Designing an antibody Fv against a Chloroflexota ESAT-6-like protein

An arginine projects from the helical face of this ESAT-6-like protein from Chloroflexota, with glutamines around it and acidic side chains nearby. All structures and binding effects described here are computational predictions, with no experimental measurements behind them.

Target sequence: MDKVQMKYEELEQIATRLAEWSSRTQAAGQKFRQQFQVLQGGGWIGRGFDKFADESESLLLPAVQKLEDVLEQVSNIIRQSVERMQQAEEEARGRFNF

Starting Fv: VH: QVQLQESGPGLVAPSQSLSITCTVSGFELTVRNVNWVRQPPGKGLEWLGMIWTDGSTTYNSALKSRLSISKDNSKSQVFLKMNSLHTDDTARYYCARSRFQNFAYWGQGTTVTVSS VL: DIVLTQSPASLSASVGETVTITCRASGNIYGFLAWYQQKQGKSPQLLVYYNNRLADGVPSRFSGSGSGTQYSLKINSLQPDDFGSYYCQHDFSKYTFGGGTKLEIK

Predicted complex (target, then binder):
């Protein structure tokens, strides 16, 4: 395995790990929202919950969604970049062989 | 290319069990969750449940007692089992994968008819 | 569980018109709402997620909006390819679909 192929394999592993963290972020977010819904429906009453609910809506929920999206997007960018670089290298080899 | 494909029995008798297999390609089941959705003829979509990357499951509350979702990560297969079938369970059954938490990739679906 | 009520159930419109489909939730879903298009005999296709974000490849004449319990899908300058069924879906805690809206050519 040459040094260029080793770097492609490392980049693909990084892309896979980022996609795994995106899925874990989705799971954590959805499980948090399930508990949030229970607290809203189950009658935690008072200024503490009202403030927590306001901050969750304005800050926490959007931030978790953004993190999930960014992890997915960076994973895709890495994979697409590796594909383009591998295809360009293969085309150069094909021209050299002819 | 992300692809999902459902395979099921077609016709099943009432009171029996339904088993459908979703075969996936273009992604790993250790990295992405998979969801099950059905659509009765001429009616709307109904979410049935999902299996998370770690193998845990979440179900539609109305159907939970009859549903079981499992997977084999190495075979790239997700399995839906539904017990105690009724004629109302006649539907097209889909598996779907999310991209942004919502179902961006769908199989073609497989039709299951529950009839005696 | 949160119930989605979608209206209208059916709608007739001409090419070039602008239409709006609505989705009401029985409780606050904090913008965790998506829209799908389904053409006759085909699988659903994601159009909008997280209230107002377009899925990849979806034309900008589609737009989502809303907050709290009230959400809408707007389709500007209808094209022939836009006719079919539309579903809202929340993904706040679990998944629930609305009853659907059939959009037919006038």
């Amino acid at each position: 395995m040459d040094k260029v192929q080793m770097k492609y394999e490392e980049l693909e592993q990084i892309a896979t790990r980022l996609a795994e963290w995106s899925s874990r972020t989705q799971a954590a977010g959805q499980k948090f929202r399930q508990q949030f819904q229970v607290l809203q429906g189950g009658g935690w009453i008072g200024r503490g919950f009202d403030k927590f609910a306001d901050e969750s809506e304005s800050l926490l929920l959007p931030a978790v969604q953004k993190l999930e999206d960014v992890l997915e997007q960076v994973s895709n960018i890495i994979r697409q970049s590796v594909e383009r670089m591998q295809q360009a290298e293969e085309e150069a080899r094909g021209r050299f062989n002819f | 290319q992300v692809q999902l494909q459902e395979s099921g029995p077609g016709l099943v008798a009432p009171s029996q069990s339904l088993s459908i297999t979703c075969t996936v390609s273009g992604f790993e089941l250790t990295v992405r969750n998979v969801n099950w959705v059905r659509q009765p003829p001429g009616k709307g979509l109904e979410w049935l449940g999902m299996i998370w990357t770690d193998g845990s499951t979440t179900y539609n509350s109305a159907l939970k007692s009859r549903l079981s979702i499992s997977k084999d990560n190495s075979k790239s297969q997700v399995f839906l089992k539904m017990n105690s079938l009724h004629t109302d369970d006649t539907a097209r059954y889909y598996c779907a994968r999310s991209r942004f938490q919502n179902f961006a990739y769908w199989g073609q679906g497989t039709t299951v008819t529950v009839s005696s | 569980d949160i119930v989605l009520t979608q209206s209208p159930a059916s709608l007739s419109a001409s090419v070039g018109e602008t239409v709006t489909i609505t989705c009401r939730a029985s409780g606050n879903i904090y913008g965790f709402l998506a829209w799908y298009q389904q053409k006759q005999g085909k699988s659903p296709q994601l159009l909008v997620y997280y209230n107002n974000r377009l899925a990849d490849g979806v034309p900008s004449r589609f737009s989502g909006s809303g907050s709290g319990t009230q959400y809408s899908l707007k389709i500007n300058s209808l094209q022939p390819d836009d006719f079919g069924s539309y579903y809202c879906q929340h993904d706040f805690s679990k998944y629930t679909f609305g009853g659907g809206t059939k959009l037919e050519i006038k």

Binder residues are marked HC (heavy chain) or LC (light chain), numbered sequentially along each; unmarked residues belong to the target. Initially, both chains hydrogen-bond to that arginine, Arg33. Each variant is built on and compared with the baseline, the best design so far.

1. What happens with HC Arg32→Tyr and LC Ser93→Arg? Predicted affinity falls. In CDR-H1, HC Arg32 forms a salt bridge with Glu72, which neutral tyrosine cannot reproduce. In CDR-L3, little LC Ser93 fits against Gln34 and hydrogen-bonds to Gln37, where arginine may be too bulky. The variant has no reliable pose, so both explanations are tentative.

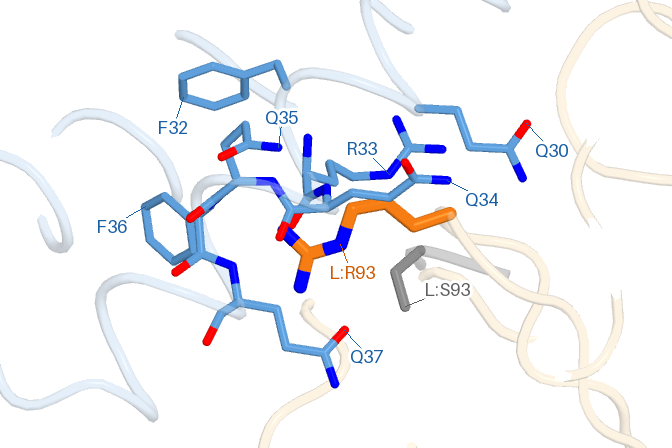
LC Ser93→Arg overlaid on the earlier pose near Gln34 and Gln37, with the old side chain gray, the new one orange and target residues blue. Here and below, any dashes link polar atoms that lie close in one sampled model; the discussion ignores those that don't recur across predictions.

2. How does LC Phe92→Leu fare? It is inferior by the score. This CDR-L3 phenylalanine lies against Arg33 and hydrogen-bonds to it through the backbone. Leucine keeps that backbone, suggesting that the flat ring matters, although its own placement is uncertain.

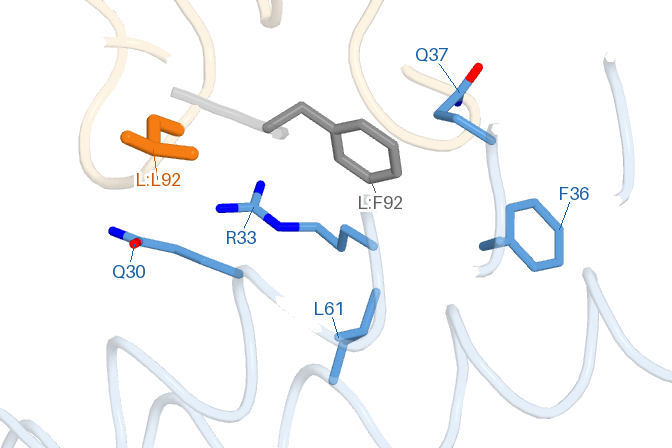
LC Phe92→Leu beside Arg33 and Phe36.

3. What follows from HC Gln101→Thr with LC Tyr50→Arg? The modelled interface deteriorates, leaving no dependable pose. HC Gln101 in CDR-H3 touches Gln26 and hydrogen-bonds to Arg33, while LC Tyr50 in CDR-L2 rests on Gln65. Threonine's shorter reach or the missing ring could be responsible.

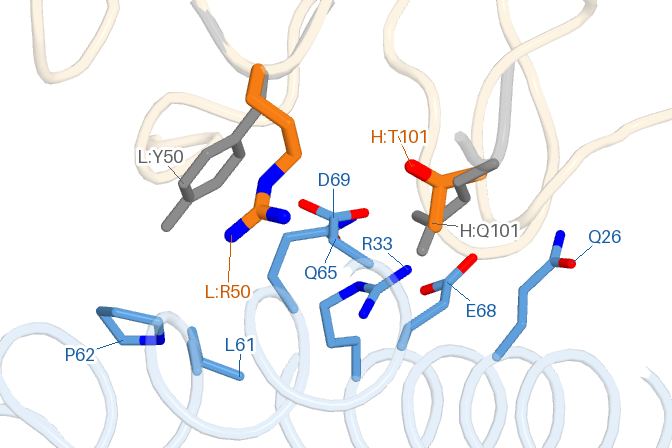
LC Tyr50→Arg and HC Gln101→Thr overlaid on the earlier pose near Gln26, Arg33 and Gln65.

4. What does HC Ser98→Thr do? It is predicted to be advantageous and enters the baseline. Either residue only grazes Gln26, but elsewhere HC Trp52 gains packing on Gln26, HC Phe100 reaches Gln73, and the HC Gln101 backbone hydrogen-bonds to Glu68. The added methyl may act indirectly by settling CDR-H3.

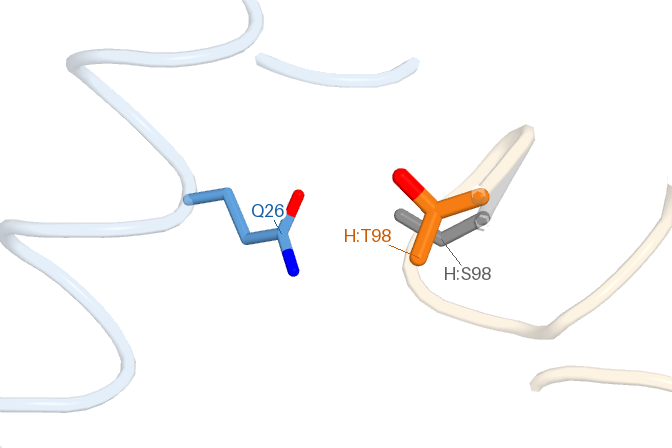
HC Ser98→Thr next to Gln26.

5. How does LC Phe92→Leu perform alongside LC Ser93→Gly? The pair is inferior by the score. The ring lying on Arg33 and Phe36 disappears, as does the serine side chain bonded to Gln37. Glycine may also loosen CDR-L3, but without a trustworthy pose its share is unclear.

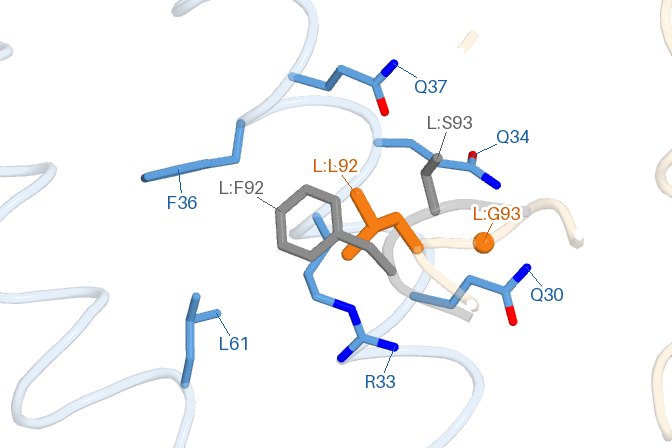
LC Phe92→Leu and LC Ser93→Gly overlaid on the earlier pose near Arg33, Phe36 and Gln37.

6. What comes of HC Thr98→Arg, LC Tyr30→Leu and LC Phe92→Ile? Predicted affinity falls sharply, and the binder cannot be placed reliably. In CDR-L1, LC Tyr30 covers Phe36, Gln40, Glu57 and Leu61, hydrogen-bonding to Gln40. Removing both it and the ring on Arg33 plausibly costs packing, while arginine might crowd CDR-H3.

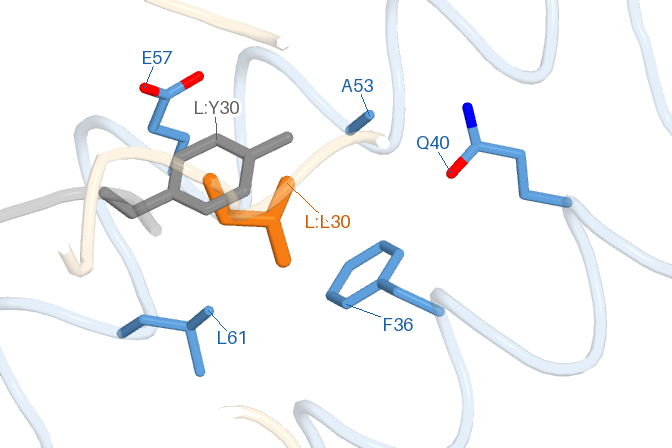
LC Tyr30→Leu near Phe36, Gln40, Glu57 and Leu61.

7. What about HC Arg32→Phe, HC Phe100→Leu and LC Phe32→Leu? Together they are predicted to be damaging. They remove the charge paired with Glu72, the CDR-H3 ring spanning Asp69, Glu72 and Gln73, and the CDR-L1 ring against Arg33. Leucine offers less flat surface, but no convincing pose emerges to show which loss matters.

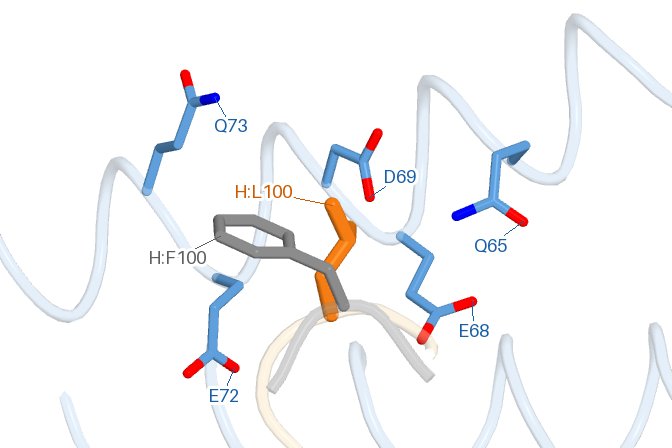
HC Phe100→Leu overlaid on the earlier pose near Asp69, Glu72 and Gln73.

8. Where do HC Arg99→Lys and LC Phe32→Tyr lead? Predicted affinity rises, and both join the baseline. In CDR-H3, arginine only brushes Glu72 and Asn76, whereas lysine packs against the former and hydrogen-bonds to the latter. Tyrosine keeps the ring on Arg33, adds a hydrogen bond to it and reaches Gln65. Some contacts shift elsewhere, including loss of the HC Gln101 bond to Glu68. Both mutations seem to suit this polar surface, though neither is tested alone.

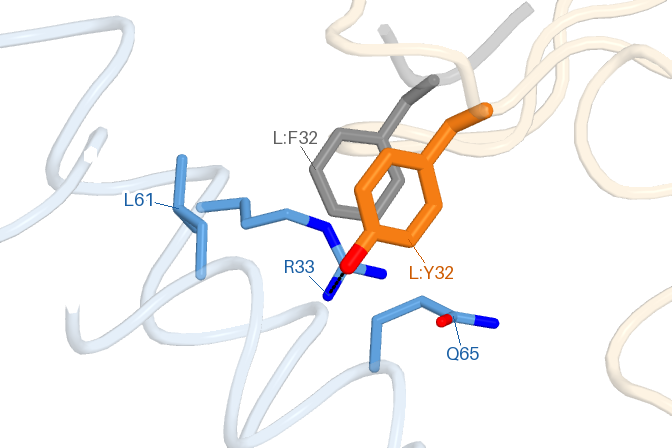
LC Phe32→Tyr among Arg33, Leu61 and Gln65.

9. What is the effect of HC Val31→Asn, HC Trp52→His and HC Asp54→Ile? The modelled interface deteriorates severely, with no credible pose. HC Val31 sits against Thr16, Ala19 and Glu20, and HC Trp52 in CDR-H2 covers Gln26, Ala27 and Gln30. More polar replacements may pack less well around these alanines. HC Asp54 has no stable contact to explain its part.

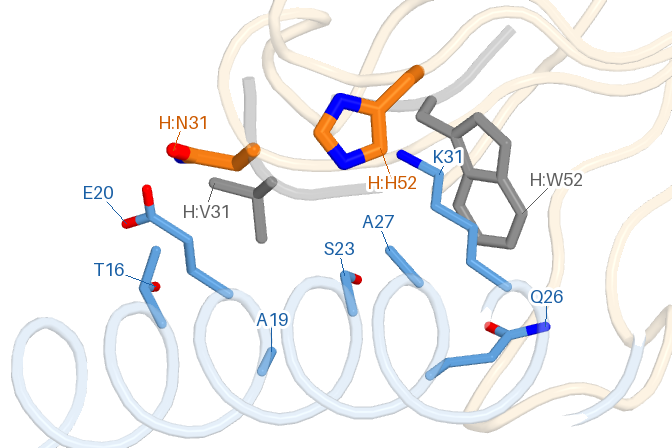
HC Trp52→His and HC Val31→Asn overlaid on the earlier pose near Ala19, Glu20, Gln26 and Ala27.

10. How do LC Tyr30→Arg and LC Lys94→Trp compare with the baseline? They are far inferior by the score. Arginine forms a salt bridge with Glu57 but gives up tyrosine's packing on Phe36 and Leu61. In CDR-L3, tryptophan engages Gln30, Lys31 and Gln34, where lysine made little contact, while HC Val31 loses Ala19 and Glu20. The new contacts apparently cannot repay the lost packing.

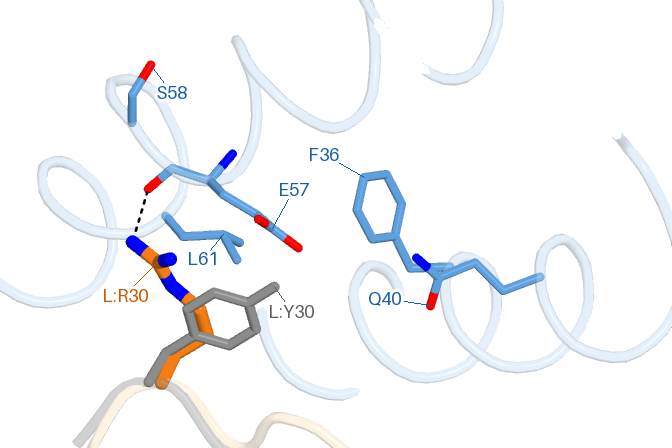
LC Tyr30→Arg near Phe36, Glu57 and Leu61.

11. And LC Tyr30→Arg combined with HC Arg32→Phe? Predicted affinity falls steeply, and the binding pose changes. Phenylalanine touches Glu72 without a salt bridge, while the new arginine lies on Glu9 and pairs with Glu12, away from the Phe36 and Leu61 patch. Losing a ring and a charge pair together may unseat the binder.

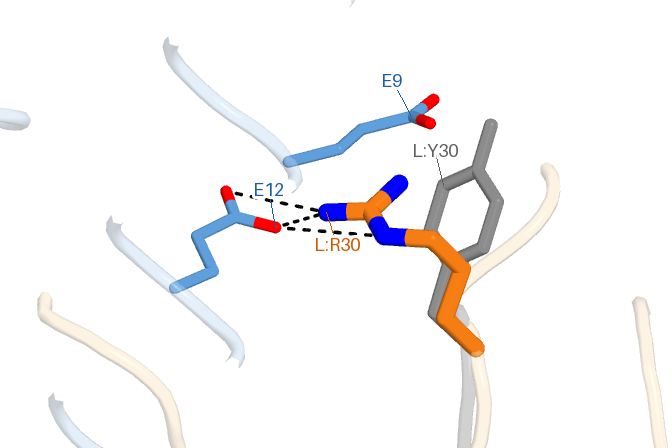
LC Tyr30→Arg near Glu9 and Glu12, with the old binder overlaid on the new pose.

12. How does HC Phe100→Lys turn out? The modelled interface deteriorates. Phenylalanine packs on Glu72 and Gln73, with a backbone hydrogen bond to Glu72; lysine merely skims Gln26, Glu68 and Asp69. Neighbouring HC Lys99 also loses its packing on Glu72. Despite the surrounding acids, a broad ring appears more useful here than a flexible positive charge.

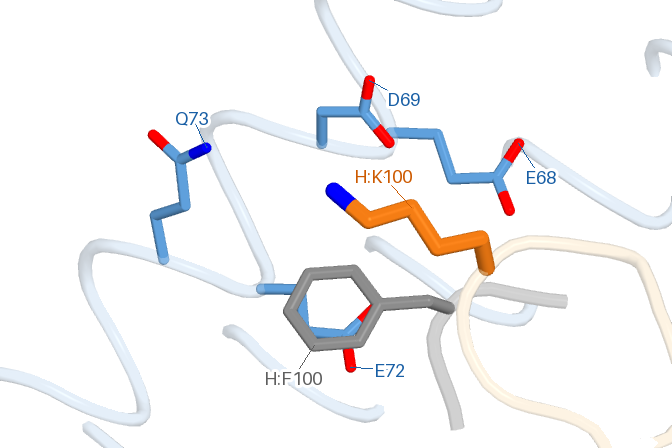
HC Phe100→Lys near Glu68, Asp69, Glu72 and Gln73.

13. What results from HC Thr30→Asp with HC Arg32→Phe? The combination is predicted to be highly damaging. In CDR-H1, threonine's slight contact with Glu20 vanishes, perhaps because aspartate is repelled. Phenylalanine gives up the Glu72 salt bridge and only grazes Ser23, while HC Asn33 and HC Trp52 both lose contact with Gln26.

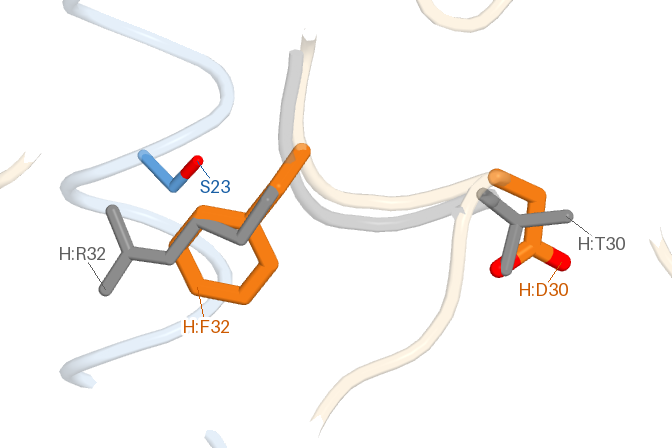
HC Arg32→Phe and HC Thr30→Asp near Ser23, with the old binder overlaid on the new pose.

14. What difference does LC Arg53→Lys make? It is predicted to be tolerated, ranking about level, so the baseline keeps arginine. Lysine preserves this CDR-L2 position's salt bridge with Asp69 and adds a hydrogen bond to Gln65. Either positive side chain seems adequate.

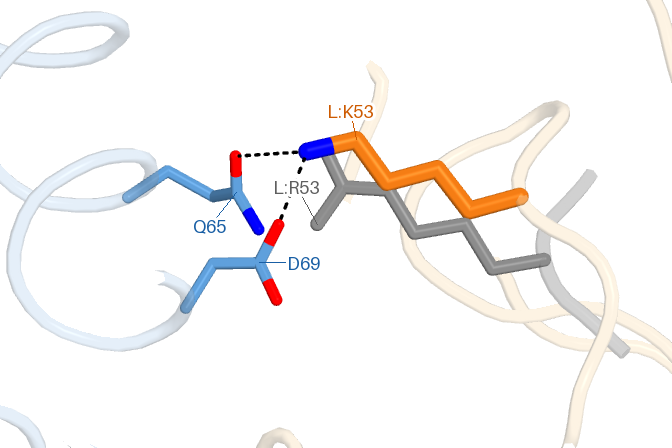
LC Arg53→Lys beside Gln65 and Asp69.

15. How does the design respond to HC Arg32→Val and LC Tyr30→His? Predicted affinity falls markedly. Valine loses the Glu72 salt bridge and scarcely reaches Ser23. Histidine still touches Glu57 and Leu61, but lacks tyrosine's Phe36 contact and hydrogen bond to Glu57, so the smaller ring may be insufficient.

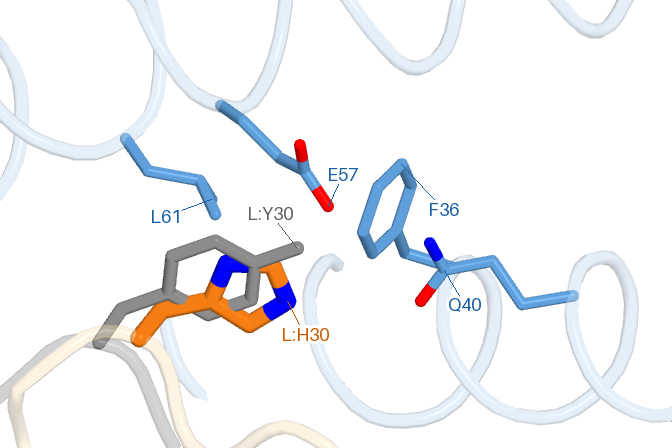
LC Tyr30→His near Phe36, Glu57 and Leu61.

16. What do HC Arg32→Phe, HC Trp52→Glu and HC Thr53→Val produce? The variant is superior by the score and becomes the baseline. Phenylalanine trades the Glu72 salt bridge for packing on Ala19. In CDR-H2, glutamate retains tryptophan's Ala27 contact and pairs with Lys31, while valine packs on Arg24 where threonine only brushed Ser23. The LC Asp91 backbone bond also moves from Arg33 to Gln30. HC Arg32→Phe appears earlier only in inferior variants, so its value may depend on these CDR-H2 partners; no mutation earns the credit alone.

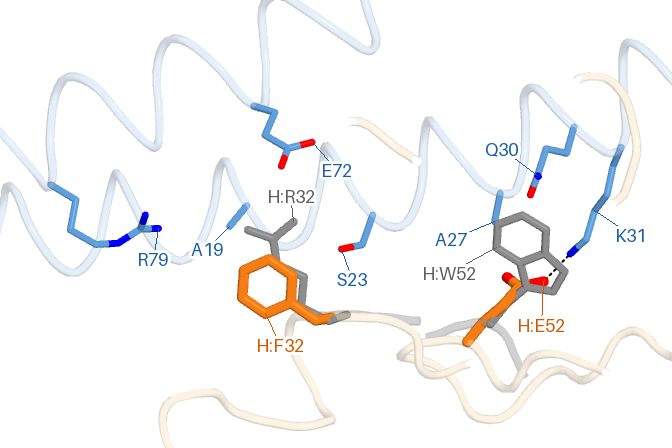
HC Trp52→Glu and HC Arg32→Phe near Ala19, Ala27, Lys31 and Glu72.

This variant is the overall best, carrying HC Phe32, Glu52, Val53, Thr98 and Lys99, plus LC Tyr32. It is far superior to the start by the score, although its predicted interface is only moderately confident.

Final Fv: VH: QVQLQESGPGLVAPSQSLSITCTVSGFELTVFNVNWVRQPPGKGLEWLGMIEVDGSTTYNSALKSRLSISKDNSKSQVFLKMNSLHTDDTARYYCARTKFQNFAYWGQGTTVTVSS VL: DIVLTQSPASLSASVGETVTITCRASGNIYGYLAWYQQKQGKSPQLLVYYNNRLADGVPSRFSGSGSGTQYSLKINSLQPDDFGSYYCQHDFSKYTFGGGTKLEIK

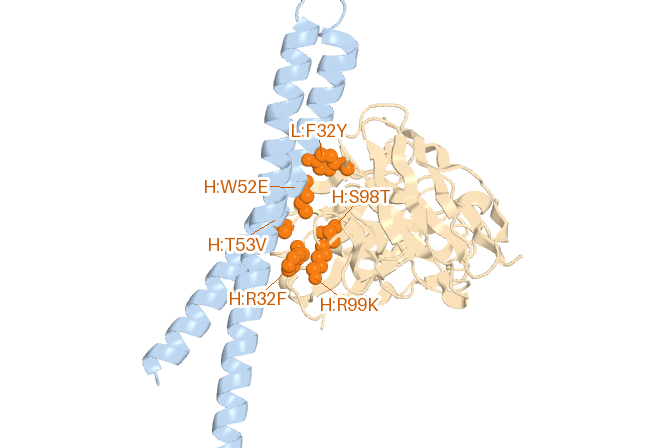
The final complex, with the target pale blue, the binder pale orange and side chains differing from the start as orange spheres.

The predictions favor aromatic rings across this polar face: LC Tyr32 and LC Phe92 against Arg33, LC Tyr30 over Glu57 and Leu61, and HC Phe100 along Asp69, Glu72 and Gln73. The evidence is most direct for LC Phe92 and HC Phe100, each mutated alone. They also favor threonine over serine at HC position 98, and accept either arginine or lysine at LC position 53, facing Asp69.

Along the helix from Ala19 to Lys31, the preferred combination is hydrophobic packing from HC Val31, HC Phe32 and HC Val53, with HC Glu52 meeting Lys31. On these predictions, avoid shrinking the key rings, swapping them for positive charges merely because acids lie nearby, or surrendering the Glu72 salt bridge without compensating contacts.